A phenylalanine side chain, set in a β-strand, marks the site considered here on small ribosomal subunit protein uS8c from Chloropicon. Around it lies a largely nonpolar patch of strands and loops with a polar rim.

The target sequence is: MLKRQSSDSISAFFTQLRNGILARRKTICVPQTNLNWSLASLLLRENFIEGAFQISPKLEFFVVVLGERGAESKILNITRLSRPSKRVYIKSKKIPRILDGMGLVVLSTSQGLMTGQEARNKSLGGELLCEIW

The starting design, a helical minibinder of 73 residues, is: SERERYAQALLELARRVMSGSSRSAAEFRRDVERAARRFLRENFSSPEEARRAFRVMRLAIETYAEELAAAEQ

Computed backbone of the complex, before any changes:
Amino acid sequence: MLKRQSSDSISAFFTQLRNGILARRKTICVPQTNLNWSLASLLLRENFIEGAFQISPKLEFFVVVLGERGAESKILNITRLSRPSKRVYIKSKKIPRILDGMGLVVLSTSQGLMTGQEARNKSLGGELLCEIW
Amino acid sequence: SERERYAQALLELARRVMSGSSRSAAEFRRDVERAARRFLRENFSSPEEARRAFRVMRLAIETYAEELAAAEQ
């Protein structure tokens, strides 16, 4: 039934995000893991969400703020690219541009999570986690 | 950044108040919001930035209060 680690926290994050946007929620609760926190931090600095907050490492969740007015979200689609069953790695020169630069790819590199543009600027390749547009 | 430090300090205050005993959830929420609003007003140079930061933080505080109260039941 349960998928390996991919069916766990990051998939739950994407599901919560999609469901929250569709339901026009102002906030969502996300499983509290280092990977999810890194992704939330990336989304925040790229202005896809309005806030991310952790009050205790002992809690199983942290809170992401989508918007004060509900689902006025800049996110139209979130697609997972690399899965535990089929990892997708890419060299810096091959990092795609999504929707002619209107979208965002997220890579996991040796220096952490970053956008495709950041990875290209640093000449870093990595695991191509997801795309957001 | 300084705004992120303020947000963490206010969430820490909320965490400490929520872990303490006492009042109804509504009274707790009001006390945290009052303290946060005063803190942001006194520590941000831009009233617009302070108000936006407070609104975002309030949503998070309300969500935490609801989830933690539900867990107690």
């Amino acid at each position: 039934m349960l998928k390996r680690q991919s069916s766990d926290s990051i998939s739950a994050f994407f599901t919560q995000l999609r469901n929250g946007i569709l339901a026009r929620r102002k906030t969502i609760c996300v499983p509290q893991t280092n990977l999810n926190w890194s992704l939330a931090s990336l989304l925040l600095r790229e202005n896809f969400i309005e806030g991310a907050f952790q009050i205790s490492p002992k809690l199983e969740f942290f809170v992401v703020v989508l918007g004060e007015r509900g689902a006025e979200s800049k996110i139209l689609n979130i697609t997972r690219l690399s899965r535990p069953s089929k990892r997708v790695y890419i060299k810096s020169k091959k990092i795609p541009r999504i929707l002619d630069g209107m979208g965002l790819v997220v890579l996991s590199t040796s220096q952490g999570l970053m956008t495709g543009q950041e990875a290209r600027n640093k000449s870093l390749g990595g695991e191509l986690l997801c795309e957001i547009w | 950044s300084e705004r992120e430090r303020y947000a963490q300090a206010l969430l820490e205050l909320a965490r400490r108040v929520m872990s303490g005993s006492s009042r109804s959830a509504a009274e707790f929420r009001r006390d945290v919001e009052r303290a946060a609003r005063r803190f942001l007003r006194e520590n941000f140079s831009s009233p617009e930035e302070a108000r936006r930061a407070f609104r975002v933080m309030r949503l998070a505080i309300e969500t935490y209060a609801e989830e933690l109260a539900a867990a107690e039941q």

The structures and outcomes described below all come from computational models, and none has been checked by experiment. Each round makes one or more replacements in the baseline, meaning the best design up to that point.

At the start, binder helix 3 supplies most of the interface. Its Val56, Ala60 and Tyr64 meet that phenylalanine, target Phe53, while its Arg55 forms a salt bridge with target Glu68. From binder helix 1, Leu11 rests against target Phe53 and Ile55, and Arg15 hydrogen-bonds to the backbone of target Ile55.

## Round 1: Met57Ile

Met57Ile, in binder helix 3, ranks about level with the starting design. The methionine only grazes target Phe53, whereas the branched isoleucine sits against the ring. Binder Leu11, however, loses target Ile55, so gain and loss may cancel. The baseline is unchanged.

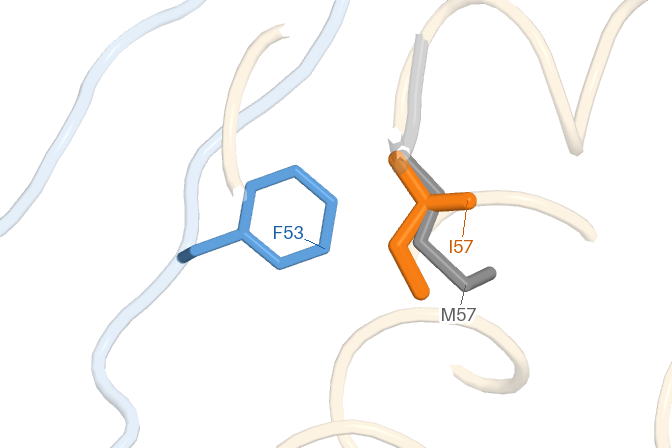
Met57Ile beside target Phe53, with the old side chain in gray, the new one in orange and the target residue in blue. Here and below, any dashes link polar atoms that lie close in one sampled model; a bond that most other predictions lack is treated as absent in the text.

## Round 2: Leu11Tyr

In helix 1, Leu11Tyr leaves the ranking essentially where it was. The leucine touches target Phe53 and Ile55, and the longer tyrosine meets Gln54 and Ile55. Binder Leu10 picks up target Phe53 and binder Ala60 picks up target Val63, but binder Arg55, Tyr64 and Leu68 lose their packing against target Glu68, Phe53 and Leu59, respectively. Contacts seem merely to be redistributed, and Leu11 stays.

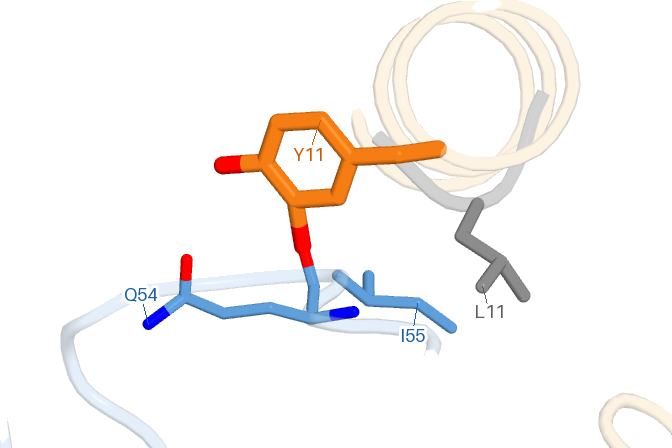
Leu11Tyr with target Gln54 and Ile55, the old binder superimposed on the new pose.

## Round 3: Ala60Val

The helix 3 replacement Ala60Val underperforms the baseline in silico. The alanine's methyl group lies against target Phe53, and the valine design cannot be placed on the target reliably, so its contacts are unknown. A β-branched side chain may be too bulky where the helix approaches the ring so closely. Ala60 is retained.

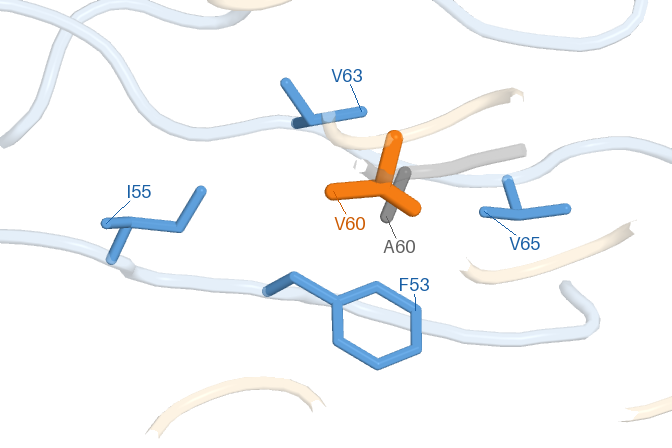
Ala60Val with target Phe53, Ile55, Val63 and Val65.

## Round 4: Glu67Phe

Glu67Phe, toward the end of helix 3, ranks higher. The glutamate lies against target Cys29 and Phe61, while the phenylalanine meets target Leu59 and Phe61, nonpolar partners that suit an aromatic ring.

The binder also shifts. Its Arg3 gains hydrogen bonds to target Asn47 and the backbone of target Leu44, along with packing against target Arg45. Binder Leu11 leaves target Ile55, and binder Tyr64 loses both its packing and its backbone hydrogen bond with target Phe53. The benefit could come from the new pose as much as from the ring itself. This design becomes the baseline.

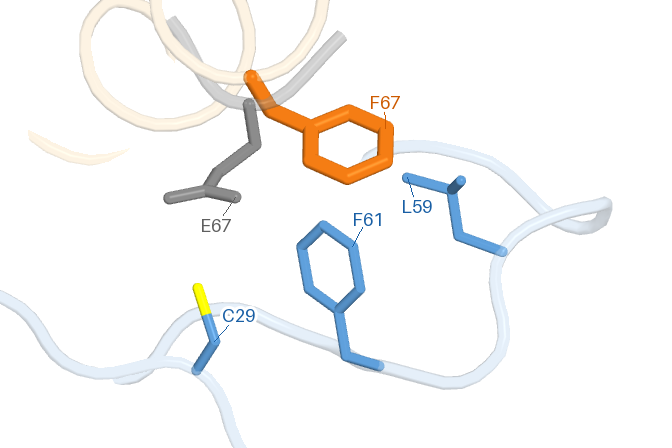
Glu67Phe with target Cys29, Leu59 and Phe61.

## Round 5: Leu11Tyr

Made in the Phe67 baseline, Leu11Tyr ranks lower. In this pose binder Leu11 sits among target Trp37, Ser41 and Leu44, of which the tyrosine keeps only Trp37. Binder Arg3 also comes away from target Arg45. An unfavorable approach of like charges, binder Glu4 and target Glu118, disappears, but this apparently does not make up for the poorer packing. The replacement is dropped.

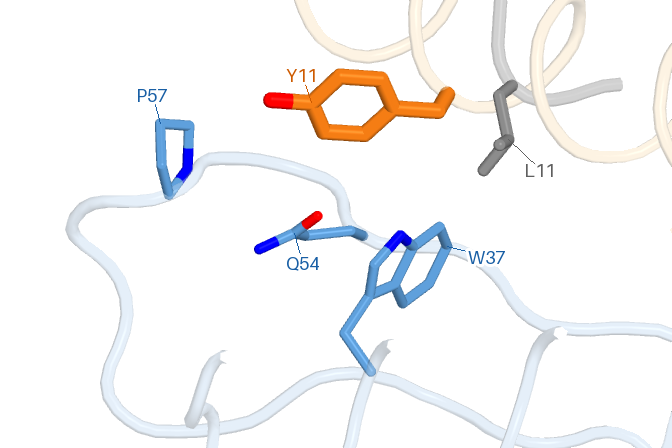
Leu11Tyr with target Trp37, Gln54 and Pro57, the old binder overlaid on the new pose.

## Round 6: Arg15Gln

With Arg15Gln in helix 1, the design outperforms the baseline in silico. Neither side chain holds a persistent contact with the target here. Nearby, however, binder Met18 now touches target Pro57, and binder Ser19 forms a backbone-to-backbone hydrogen bond with target Ile55. The shorter, neutral glutamine may let this end of the helix settle against the target loop. Gln15 joins Phe67 in the baseline.

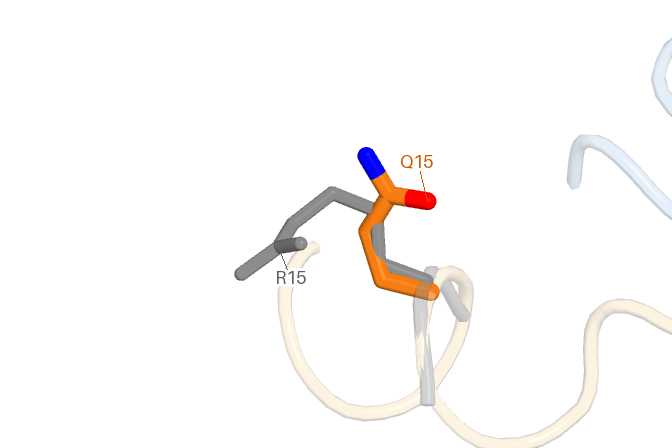
Arg15Gln, with no target residue near enough to be shown.

## Round 7: Tyr6Trp, Leu11Tyr and Phe67Glu

Combining Tyr6Trp and Leu11Tyr in helix 1 with Phe67Glu in helix 3 gives a design that ranks far lower. Binder position 6 has no lasting target contact with either ring. Binder position 11 exchanges target Trp37, Ser41 and Leu44 for Gln54 alone, and the restored Glu67 keeps target Phe61 while regaining Cys29.

The pose shifts, and binder Arg3 loses its hydrogen bonds to target Leu44 and Asn47 and its packing against Arg45. Helix 1 seems to give up its hold for little in return, although no single replacement can be blamed. None is carried forward.

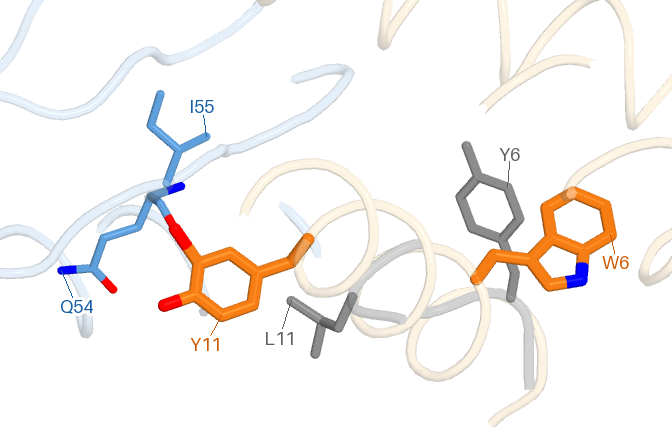
Leu11Tyr and Tyr6Trp with target Gln54 and Ile55, the old binder superimposed on the new pose.

## Round 8: Leu11Tyr

On its own in the Gln15 and Phe67 baseline, Leu11Tyr underperforms by a wide margin in silico. The tyrosine again touches only target Gln54, in place of the leucine's Trp37, Ser41 and Leu44. Binder Arg3 loses its hydrogen bond to the target Leu44 backbone and its packing against target Arg45 and Asn47. The large ring probably cannot fit where leucine sits in this pose. The baseline stands.

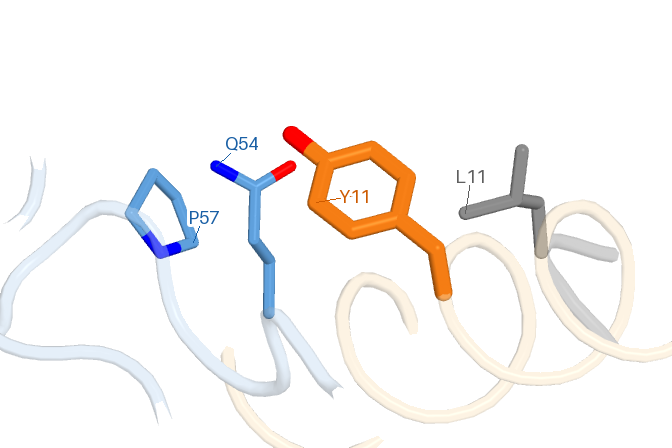
Leu11Tyr with target Gln54 and Pro57, the old binder overlaid on the new pose.

## Round 9: Leu11Tyr, Phe39Trp and Phe67Glu

Leu11Tyr, Phe39Trp and Phe67Glu, one in each helix, together rank higher than the baseline. The pose shifts, and binder position 11 leaves target Trp37, Ser41 and Leu44 to lay its tyrosine along the target loop formed by Gln54, Ile55, Ser56 and Pro57. Binder Glu67 touches target Cys29 as well as Phe61, and binder Tyr6 and Ala7 close onto target Phe53. Binder Arg3 gains packing against target Leu44, while losing that against Arg45 and Asn47 and a hydrogen bond to the Ile49 backbone.

Binder position 39, in helix 2, makes no stable target contact before or after. This design differs from that of round 7 only in having Tyr6 and Trp39, so Trp39 might help by adjusting how the binder's helices pack, but its effect is not isolated. All three replacements enter the baseline.

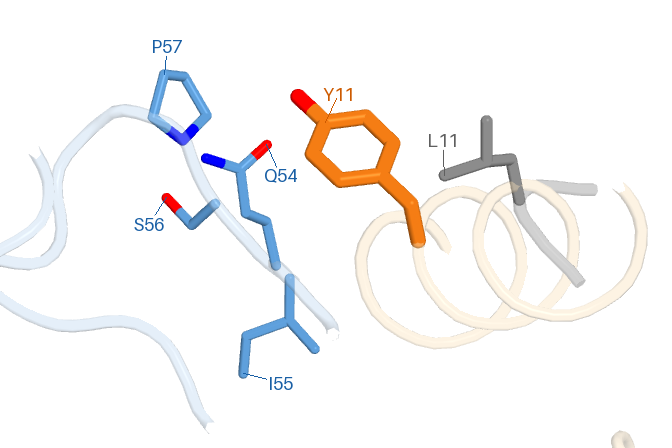
Leu11Tyr with target Gln54, Ile55, Ser56 and Pro57, the old binder superimposed on the new pose.

## Round 10: Ala14Val

Ala14Val, in helix 1, ranks far below the baseline. Both side chains touch target Ile55, but with valine present binder Met18 loses that residue, and binder Tyr64 loses its hydrogen bond to the target Val63 backbone. Binder Ala60 does gain contact with target Val63. The extra methyl groups plausibly act as a wedge in an already close fit, and Ala14 is kept.

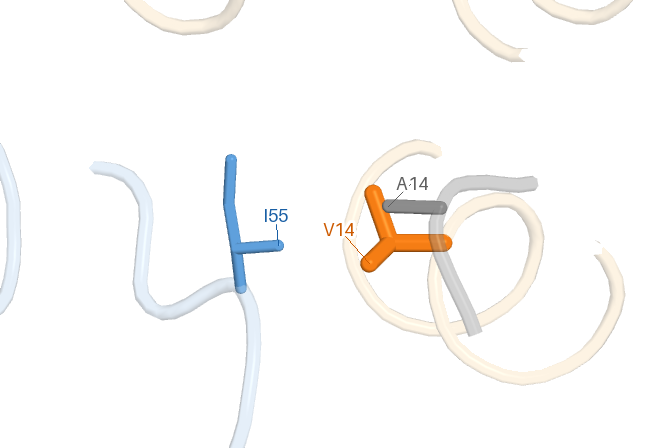
Ala14Val with target Ile55.

## Round 11: Tyr6Trp

Tyr6Trp, now made alone, performs on a par with the baseline in silico. Either ring lies against target Phe53, suggesting that both offer a suitable aromatic surface. Binder Arg3 trades its hydrogen bonds to target Leu44 and Asn47 for one to the target Glu50 backbone. Tyr6 remains in the baseline.

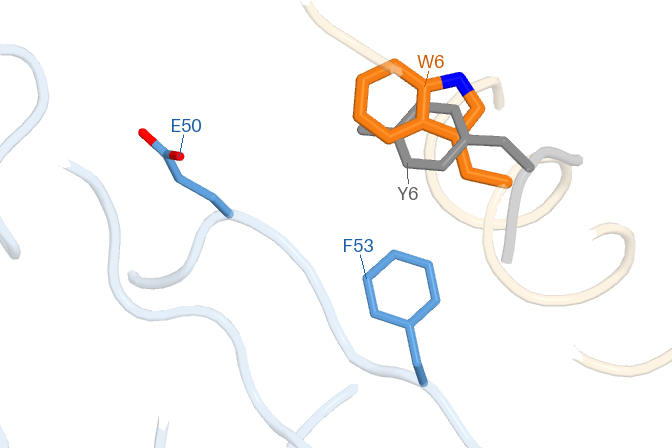
Tyr6Trp with target Glu50 and Phe53.

## Round 12: Ala26Asp

The ranking is about the same with Ala26Asp in helix 2. Neither residue engages the target consistently, so the added negative charge presumably has little to attract or repel there. The replacement is not adopted.

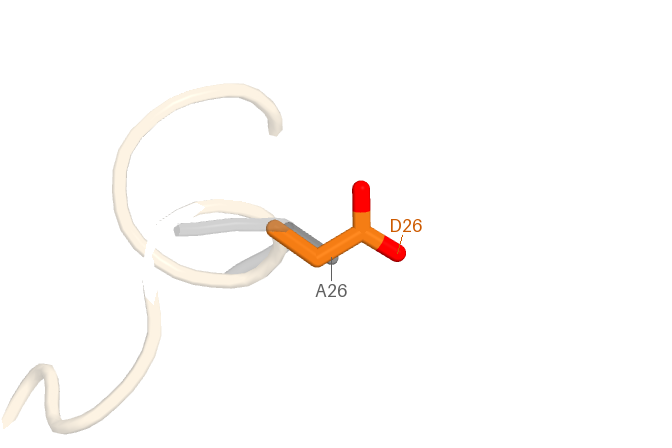
Ala26Asp, with no target residue close enough to appear.

## Round 13: Glu49Arg

Glu49Arg, a charge reversal early in helix 3, ranks alongside the baseline. The position has no persistent target partner as either glutamate or arginine, which probably explains its indifference to charge. Glu49 stays.

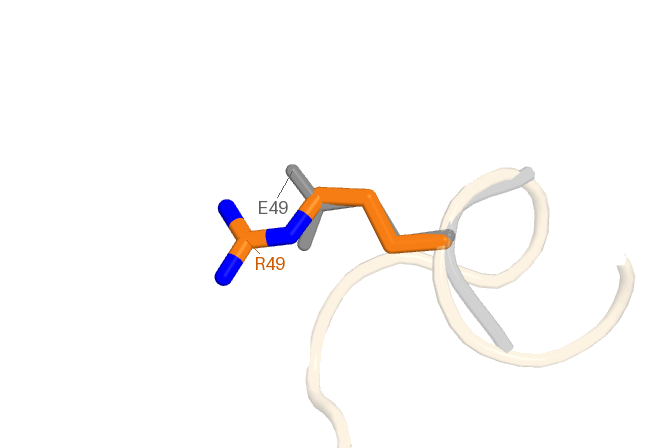
Glu49Arg, with no target residue near enough to be drawn.

## Round 14: Met18Lys

The design carrying Met18Lys, late in helix 1, underperforms in silico. The methionine rests against target Ile55, whereas the lysine makes no lasting target contact. Although both are long and flexible, a charged tip likely prefers water to the nonpolar isoleucine. The baseline keeps Met18.

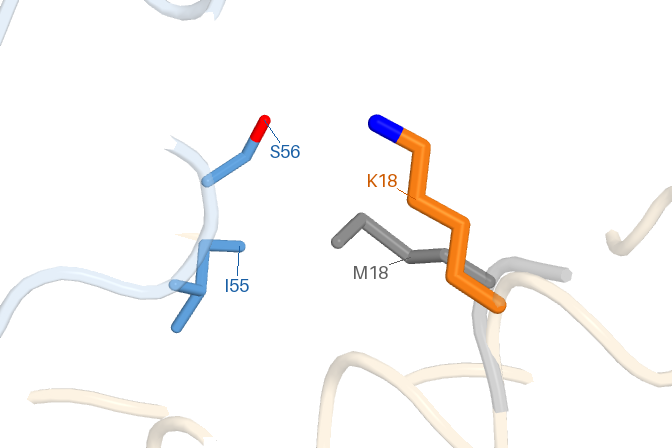
Met18Lys with target Ile55 and Ser56.

## Round 15: Glu67Asp

Glu67Asp, in helix 3, ranks much lower. Glutamate spans target Cys29 and Phe61, while aspartate, one methylene shorter, reaches only Phe61. Elsewhere, binder Ala60 gains target Val63.

Losing Cys29 is unlikely to be the whole explanation, since Phe67 also loses it in round 4 yet ranks higher in that setting. Aspartate offers less nonpolar surface than either alternative, holds its charge near the backbone and is less suited to a helix, any of which may contribute. Glu67 is retained.

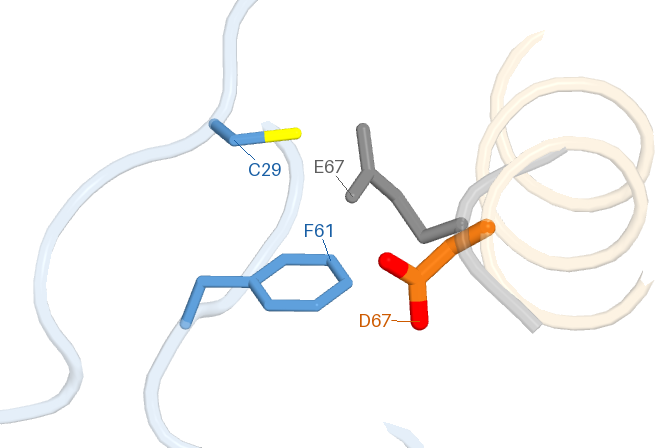
Glu67Asp with target Cys29 and Phe61.

## Round 16: Arg55Asn

Arg55Asn, in helix 3, makes no appreciable difference to the ranking. The asparagine still touches target Glu68 but cannot form the arginine's salt bridge. That ion pair appears to add little, perhaps because water competes for it at the rim of the site. The baseline keeps Arg55.

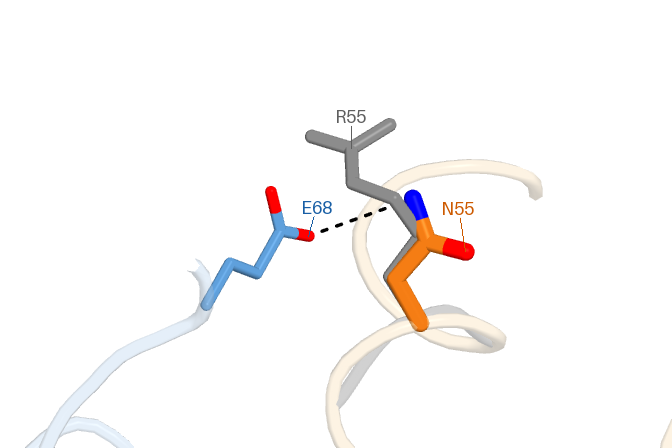
Arg55Asn with target Glu68.

## The final design

The best design is the one from round 9, which ranks far higher than the start and has a confidently predicted interface. It carries Leu11Tyr, Arg15Gln and Phe39Trp, position 67 having returned to glutamate.

Its sequence is: SERERYAQALYELAQRVMSGSSRSAAEFRRDVERAARRWLRENFSSPEEARRAFRVMRLAIETYAEELAAAEQ

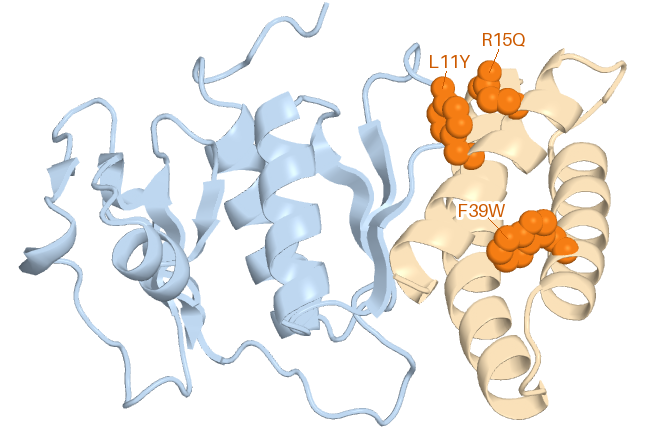
The whole final complex, with the target in pale blue, the binder in pale orange and the side chains that differ from the start as orange spheres.

## What the target asks of a binder

The predictions favor a binder that covers target Phe53 and Ile55 with closely fitted, mostly nonpolar side chains. Binder Tyr6, Ala7, Leu10, Val56, Met57 and Ala60 surround target Phe53, with tryptophan tolerated at position 6 and, in the starting design, isoleucine at 57. Binder Tyr11, Ala14, Met18 and Tyr64 enclose target Ile55. Alanine is preferred at binder positions 14 and 60, and methionine over lysine at 18.

Modelled hydrogen bonds frame this core. They run from binder Arg3 to target Asn47 and the Leu44 backbone, from binder Gln15 to the target Ile55 backbone, from binder Thr63 to target Thr27, and from binder Tyr64 to the target backbone at Phe53 and Val63.

Binder positions 11 and 67 depend on context. Tyr11 is part of an improvement only where it lies along the target loop from Gln54 to Pro57, in a design that also has Trp39 and Glu67. Alongside Phe67, leucine ranks higher at 11. Position 67 favors a substantial side chain against target Phe61, either glutamate or phenylalanine according to the pose.

The models disfavor valine at the close-fitting alanine positions, lysine at 18 and aspartate at 67. They suggest that little rides on the charge at binder positions 26 and 49, or on the salt bridge to target Glu68.